User: What is the target, and where is its binding site?

Advisor: It is EV215_1929, a putative bacterial regulatory protein, or possibly one domain of it. The site spans an exposed strand and neighbouring helices and loops, mixing hydrophobic and charged side chains. Every structure and binding outcome here is computed; nothing has been measured.

User: The target sequence is: MGVIRIGFGNIAMKNRIIAIVSPDTAPSKRLKERAKNENLLIDATNGKKTRALIITDSNHVIMSAINPETLLGRIEKGEK

The starting design, a 78-residue minibinder, is: QRYRRILAEFILDQAEEIENGKKEKEELIFILPGPGSSEEKSEEDRKTRRAARKAARALKNGNVEEARKFGREIESLA

Backbone model:
């Protein structure tokens, strides 16, 4: 079990991450809005452009300014 | 768990967008493999990840019917 960096000093636990999705589609925008309306949206972008939405098993959606490919690389090689 | 509903709705929404002619070439969703046997969670969590991986593959391939099938499977676990 370990953590990955998701930008600007924020970390996420690898075992809590279910999915990483592109933020650029209409369904992704609806996902973000719904999470926001339910107080489940976490903004980890520090005001920079969102490049990934991270869905967790704690029911949160996290906005990250780090692109999905980089996040996946950190998950795959970080502590294994 | 609420995350299953969140995930199912995203999958079903993406399938509908593809059906309406809004195809995406890039990967839309990356489903992580899970924590492994030593950190195993509920059977429902394992079924959710499995169905989500199948749905993500179907979305990538433009297979709307299959994506819906697995999206509804996830929804039923929510």
């Amino acid at each position: 079990m370990g953590v990955i960096r998701i930008g600007f000093g924020n970390i996420a636990m690898k075992n809590r991450i279910i999915a990483i999705v592109s933020p650029d589609t209409a369904p992704s925008k609806r996902l973000k809005e719904r999470a926001k309306n339910e107080n489940l949206l976490i903004d980890a972008t520090n005001g920079k452009k969102t490049r990934a939405l991270i869905i967790t098993d704690s029911n949160h959606v996290i906005m990250s300014a780090i692109n999905p490919e980089t996040l996946l690389g950190r998950i795959e090689k970080g502590e294994k | 768990q609420r995350y299953r509903r969140i995930l199912a709705e995203f999958i079903l929404d993406q399938a509908e967008e593809i059906e309406n002619g809004k195809k995406e070439k890039e990967e839309l969703i990356f489903i992580l493999p899970g924590p492994g046997s030593s950190e195993e969670k509920s059977e429902e969590d394992r079924k959710t990840r499995r169905a989500a991986r199948k749905a993500a593959r179907a979305l990538k391939n433009g297979n709307v019917e299959e994506a819906r099938k697995f999206g509804r499977e996830i929804e039923s676990l929510a």

Does the F10Y, E24V variant retain less predicted affinity than this design?

Advisor: No, it is predicted to retain about the same, so neither change is kept. In the binder's first helix, Tyr10 preserves the ring's packing against target Val21, Pro27, Ser28 and Leu31, adding a hydrogen bond to Ser28. Loop residue 24 loses contact with target Thr25. The effects may cancel, or both may be small.

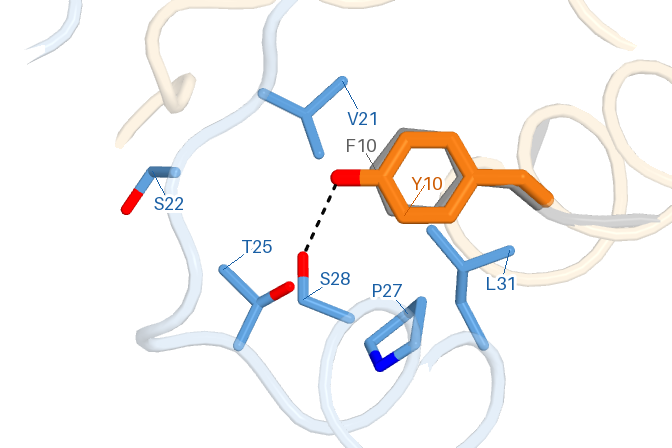
F10Y near target Val21, Pro27, Ser28 and Leu31, with the old side chain gray, the new one orange and target residues blue. The close-ups each come from a single predicted structure, whose polar contacts are dashed; the text counts only contacts that most of the models share.

User: Evaluate R2S: is it predicted to be a better binder, a worse binder, or equivalent?

Advisor: Better, by prediction, and it becomes the best design so far. Arg2, in the first helix, lies against target Leu40 and Asn59, whereas serine only grazes Asn59. Binder Ile6 and Leu7 gain packing on target Ile55 and Ile18, suggesting that the smaller side chain lets the helix settle.

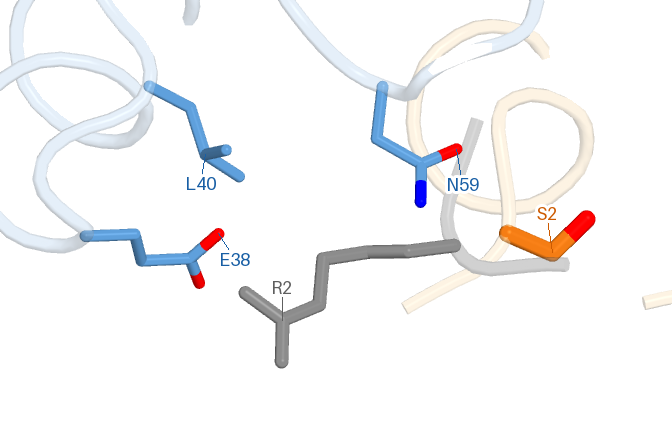
R2S beside target Glu38, Leu40 and Asn59.

User: Would E17R be expected to raise or lower binding?

Advisor: It is predicted to lower it sharply. Glu17, further along that helix, forms a salt bridge with target Arg30. Arginine still rests on target Pro27 but loses the bridge, and probably suffers from facing another positive charge.

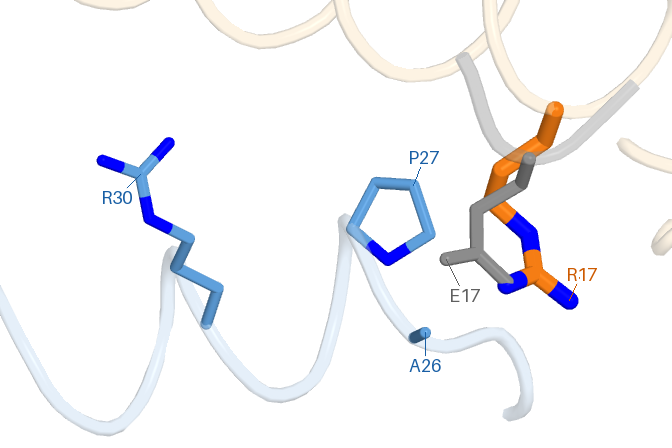
E17R beside target Ala26, Pro27 and Arg30.

User: Does the Y3W, I29K, P33I variant retain less computed affinity than the best design so far?

Advisor: Yes, far less is predicted. Trp3, in the first helix, keeps tyrosine's contacts with target Ile18, Asp57 and Asn59. Loop residue 29 trades packing on target Ala19 and Val21 for a salt bridge to Glu69, and strand residue 33 gains a backbone hydrogen bond to target Ile18. However, binder Leu28 loses its backbone bond to target Ser22, and binder Ile6 loses packing. No single change can be blamed.

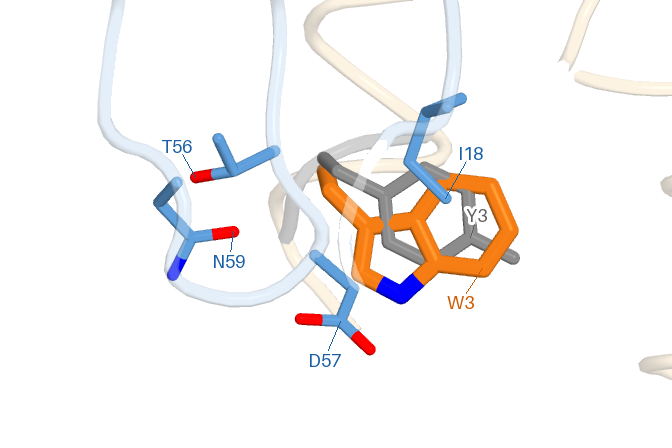
Y3W beside target Ile18, Thr56, Asp57 and Asn59.

User: How does I29K with I31Y rate: better, worse or equivalent?

Advisor: Much worse in the model. Strand residue 31, previously marginal, now bonds to target Ile20's backbone and packs against Pro68, Glu69 and Leu72. But Lys29 gives up isoleucine's hydrophobic packing, and the backbone bond to target Ser22 disappears, which may outweigh those gains.

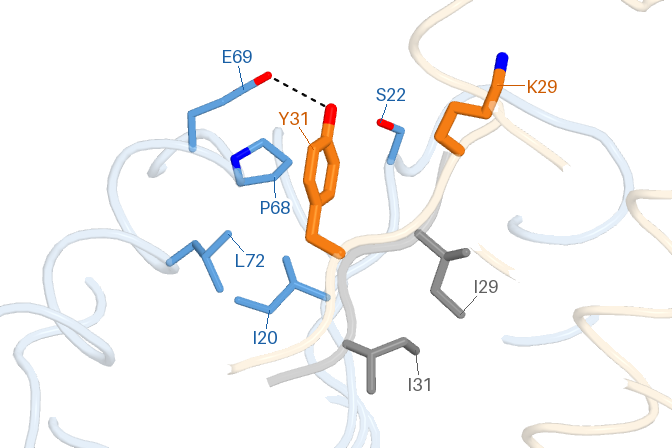
I31Y and I29K near target Ile20, Ser22, Pro68, Glu69 and Leu72, with the old binder laid onto the new pose.

User: Would Y3W, E17R and I31Y together be predicted to raise or lower binding?

Advisor: They are expected to lower it greatly. Trp3 keeps the old contacts, Tyr31 merely brushes target Ile18, and the salt bridges to target Arg30 and Arg34 both vanish. E17R, damaging alone, could account for much of this.

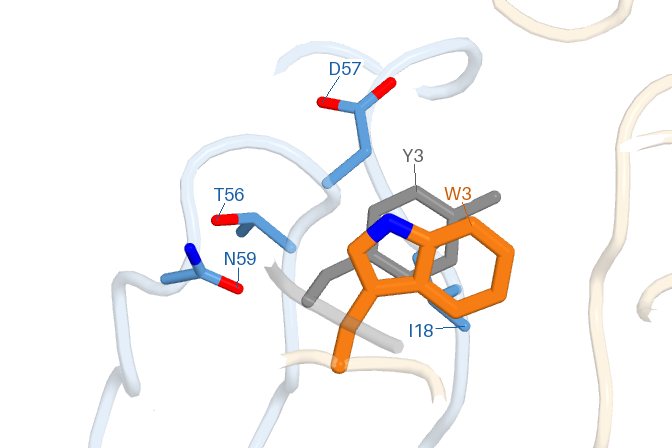
Y3W with target Ile18, Thr56, Asp57 and Asn59.

User: Does the I31Y, L32V, P33I variant retain less modelled affinity?

Advisor: No, it is predicted to hold more, and all three changes carry forward. The binder's strand appears to slide by one residue. Ile33 takes over Leu32's backbone bond to target Ile18 and its packing on Ile17, Ile20 and Ile75, while Val32 makes little contact. Tyr31 pairs with target Ile20 and covers Pro68, Glu69 and Leu72, and the bond to target Ser22 passes from binder Leu28 to Ile29. The changes plausibly cooperate, with isoleucine supplying a backbone NH that proline lacks.

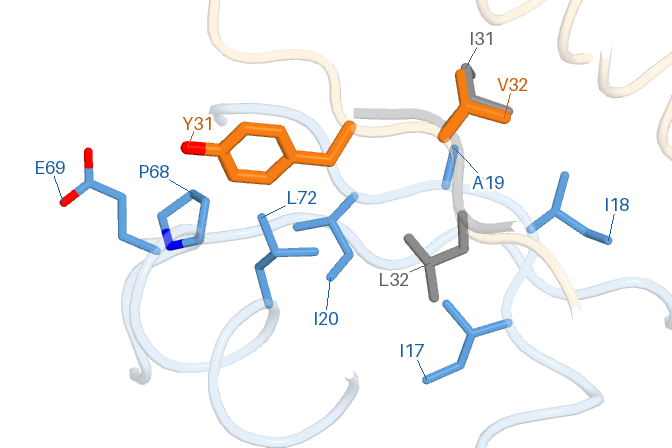
L32V and I31Y along target Ile17 to Ile20, near Pro68, Glu69 and Leu72.

User: Evaluate Q1H with I33M: better, worse or equivalent?

Advisor: Worse, as modelled. At the binder's tip, His1 keeps the backbone hydrogen bond to target Asn59. Met33 still pairs with target Ile18 but loses Ile17, Ile20 and Ile75, so a flexible, unbranched chain may fit this hydrophobic patch less well.

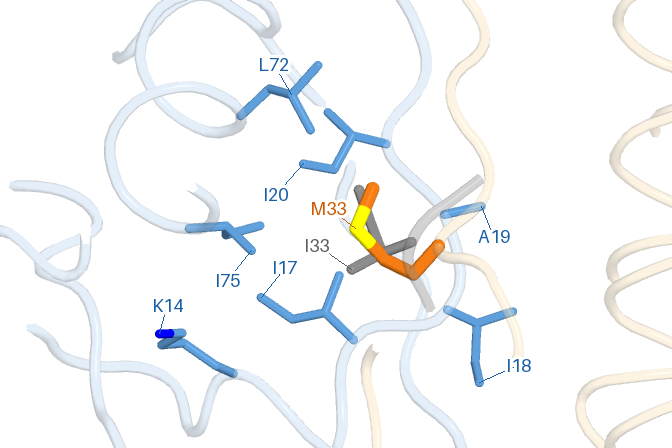
I33M near target Ile17, Ile18, Ile20 and Ile75.

User: Relative to the best design so far, would Q14F, E24D and Y31D be expected to raise or lower binding?

Advisor: They are predicted to lower it substantially. Phe14, in the first helix, cannot make glutamine's hydrogen bond to target Thr25, and the shorter binder Asp24 loses touch with that threonine. Asp31 keeps the strand pairing but packs only on target Leu72, probably a poor place for a small charged group. Each could contribute.

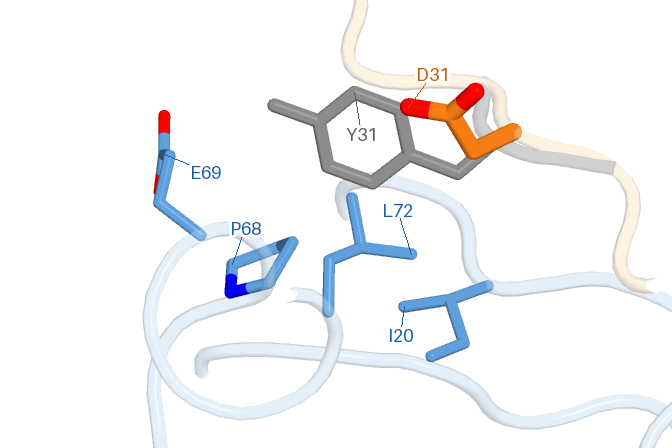
Y31D beside target Ile20, Pro68, Glu69 and Leu72.

User: Is the E9G, F10M, Y31F variant expected to retain less affinity?

Advisor: Yes, far less is predicted. Gly9 removes the salt bridge to target Arg34 and may loosen the first helix. Met10 exchanges target Ser28 for Leu31, and binder Ile6 and Gln14 lose contacts. Phe31 preserves tyrosine's contacts, making the helix changes the likelier cause.

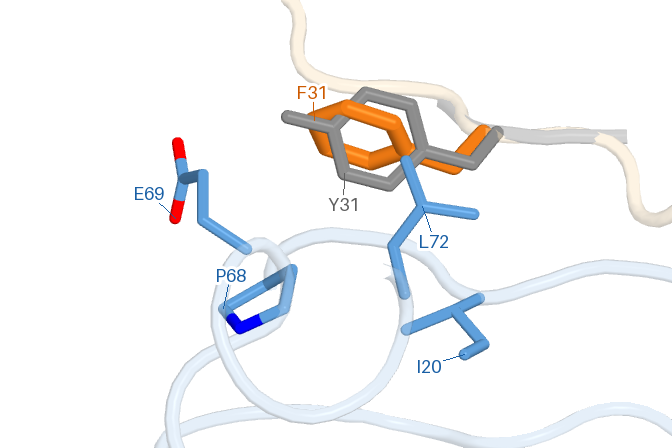
Y31F beside target Ile20, Pro68, Glu69 and Leu72.

User: Is Y3A with E24Q better, worse or equivalent?

Advisor: It is computed to be a worse binder. Ala3 still hydrogen-bonds to target Asn59 but loses the ring's packing on Ile18 and Asp57, and Gln24 hardly reaches target Thr25. Binder Ile6 and Leu7 also lose contacts, suggesting that a large residue at position 3 helps seat the helix.

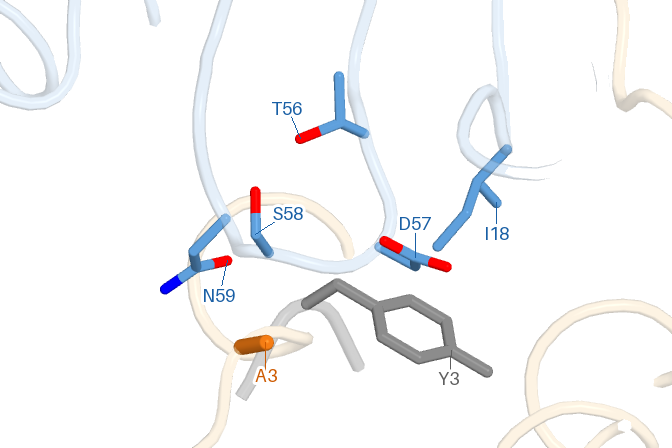
Y3A near target Ile18, Asp57 and Asn59.

User: Are E24L, L28M and F30K predicted to raise or lower binding?

Advisor: A large drop is expected. Leu24 loses target Thr25, while Lys30 leaves phenylalanine's place on target Ala19 and Val21 to pair with Ile20. The bond to target Ser22 returns to binder position 28, now methionine. The strand seems to slip back, putting a charged residue against a hydrophobic surface.

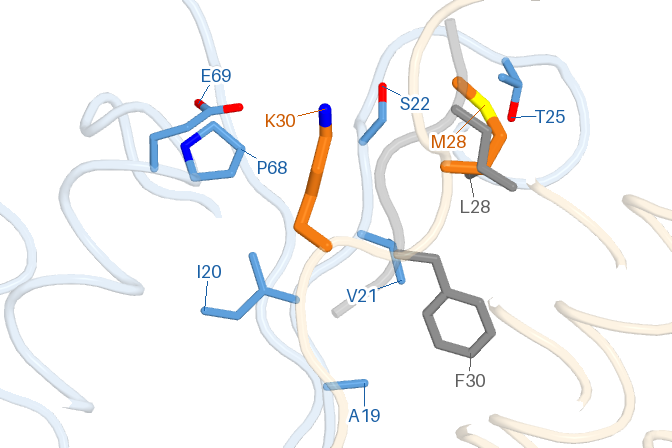
F30K and L28M near target Ala19 to Ser22, Thr25 and Pro68.

User: Does the E9F, F10L variant retain less predicted affinity?

Advisor: Yes, much less according to the model. Phe9 leans on target Arg30 but forfeits the salt bridge to Arg34. Leu10 reaches only target Pro27, losing Val21 and Ser28. Both the missing charge and the missing ring may matter.

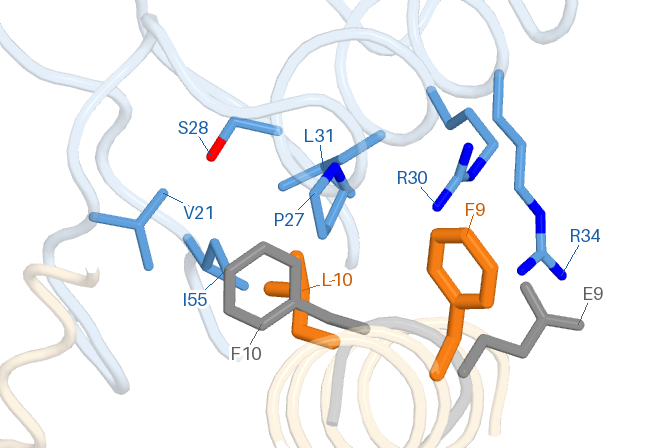
F10L and E9F near target Val21, Pro27, Ser28, Arg30 and Arg34.

User: Evaluate I6M with I33V: better, worse or equivalent?

Advisor: About equivalent in prediction, so neither is adopted. In the first helix, Met6 trades target Ile55 for Leu31, Leu40 and Val61. Val33 keeps the backbone bond and the packing on target Ile17, Ile20 and Ile75, suggesting that another branched side chain can serve there.

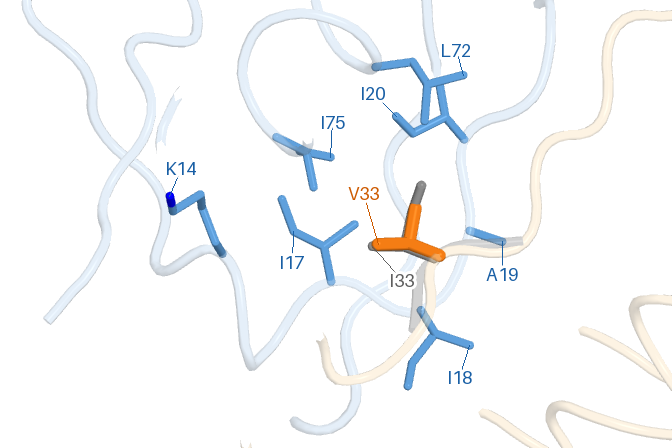
I33V near target Ile17, Ile18, Ile20 and Ile75.

User: Would E9P with E17K be expected to raise or lower binding?

Advisor: A severe fall is predicted. The model cannot place this binder reliably, so its contacts are unknown. The changes remove the glutamates that pair with target Arg34 and Arg30, and proline may also disrupt the helix.

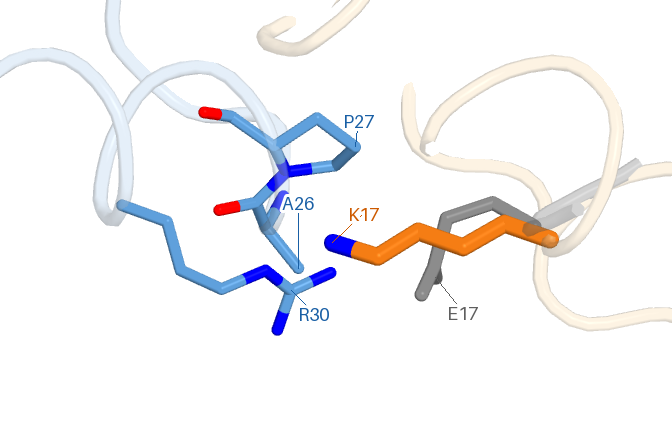
E17K near target Ala26, Pro27 and Arg30, with the variant laid onto the earlier design's pose.

User: Does the Y3W, I29K variant retain less computed affinity than the best design so far?

Advisor: No, it is predicted to hold more, and both changes are kept. Trp3 matches tyrosine's contacts. Lys29 adds a salt bridge to target Glu69, which binder Tyr31 now also hydrogen-bonds. Both changes appeared in unfavourable earlier steps, but with the strand shifted, position 29 already faces target Pro68, and lysine preserves its bonds to Ser22. That may explain the difference, though neither change is tested alone.

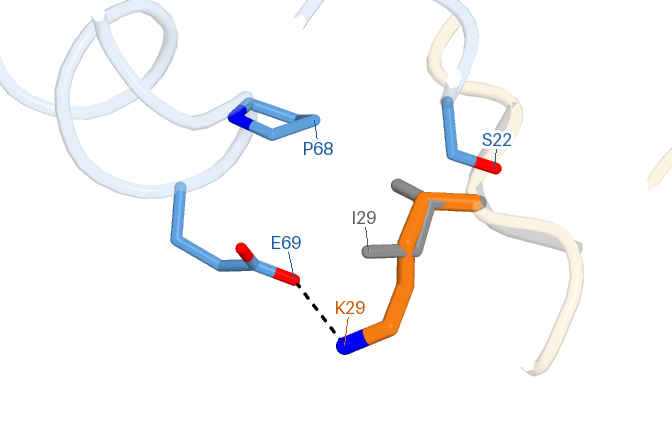
I29K beside target Ser22, Pro68 and Glu69.

User: How does E24P with Y31L rate: better, worse or equivalent?

Advisor: Far worse, by prediction. Pro24 loses the hydrogen bond to target Ala26's backbone and most contact with Thr25. Binder Leu31 loses the pairing with target Ile20 and the contacts with Pro68, Glu69 and Leu72, while binder Ile33 also loses Ile20. Hydrophobicity alone may not replace the ring, though proline could share the blame.

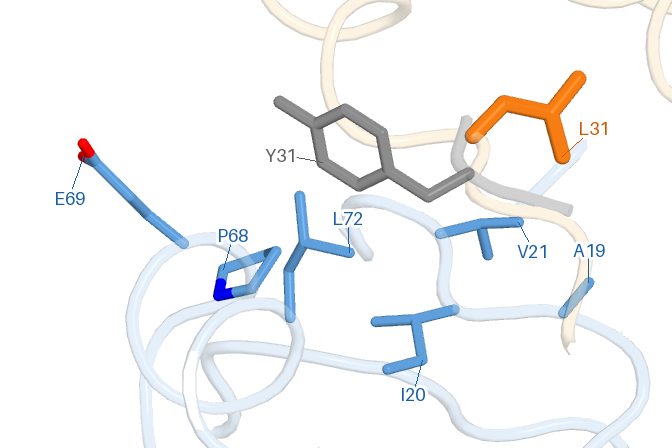
Y31L near target Ile20, Pro68, Glu69 and Leu72.

User: Which design is best overall?

Advisor: The one combining R2S, Y3W, I29K, I31Y, L32V and P33I. It is predicted to bind far better than the starting design, with a confidently modelled interface.

Its sequence is: QSWRRILAEFILDQAEEIENGKKEKEELKFYVIGPGSSEEKSEEDRKTRRAARKAARALKNGNVEEARKFGREIESLA

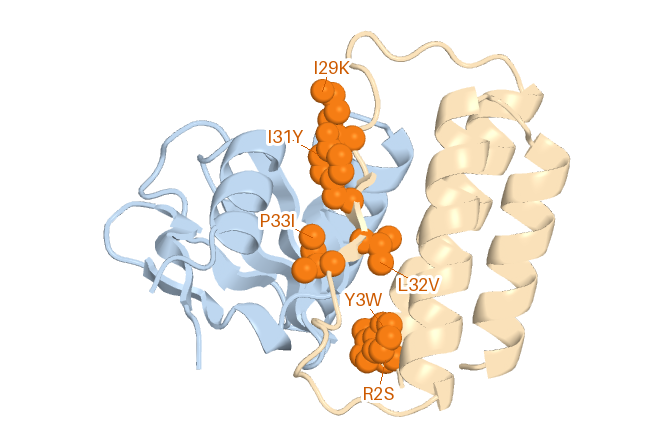
The final complex, with the target pale blue, the binder pale orange and side chains that differ from the start as orange spheres.

User: What does this target want from a binder?

Advisor: The predictions favour a strand that pairs with the target's backbone at Ile18, Ile20 and Ser22. Along it, they favour binder Lys29 reaching target Glu69, Phe30 on target Val21, an aromatic residue at 31 over target Pro68 and Leu72, and a branched hydrophobic residue at 33 against target Ile17, Ile20 and Ile75. These preferences appear to depend on how the two strands line up.

In the binder's first helix, they favour a small residue at 2, aromatics at 3 and 10, a hydrophobic residue at 6, and glutamates at 9 and 17 facing target Arg34 and Arg30. The clearest thing to avoid is a positive charge at 17. Variants that remove Glu9, put lysine at 30, or lose the ring at 3, 10 or 31 are also predicted to bind less well, although each of those changes comes bundled with others.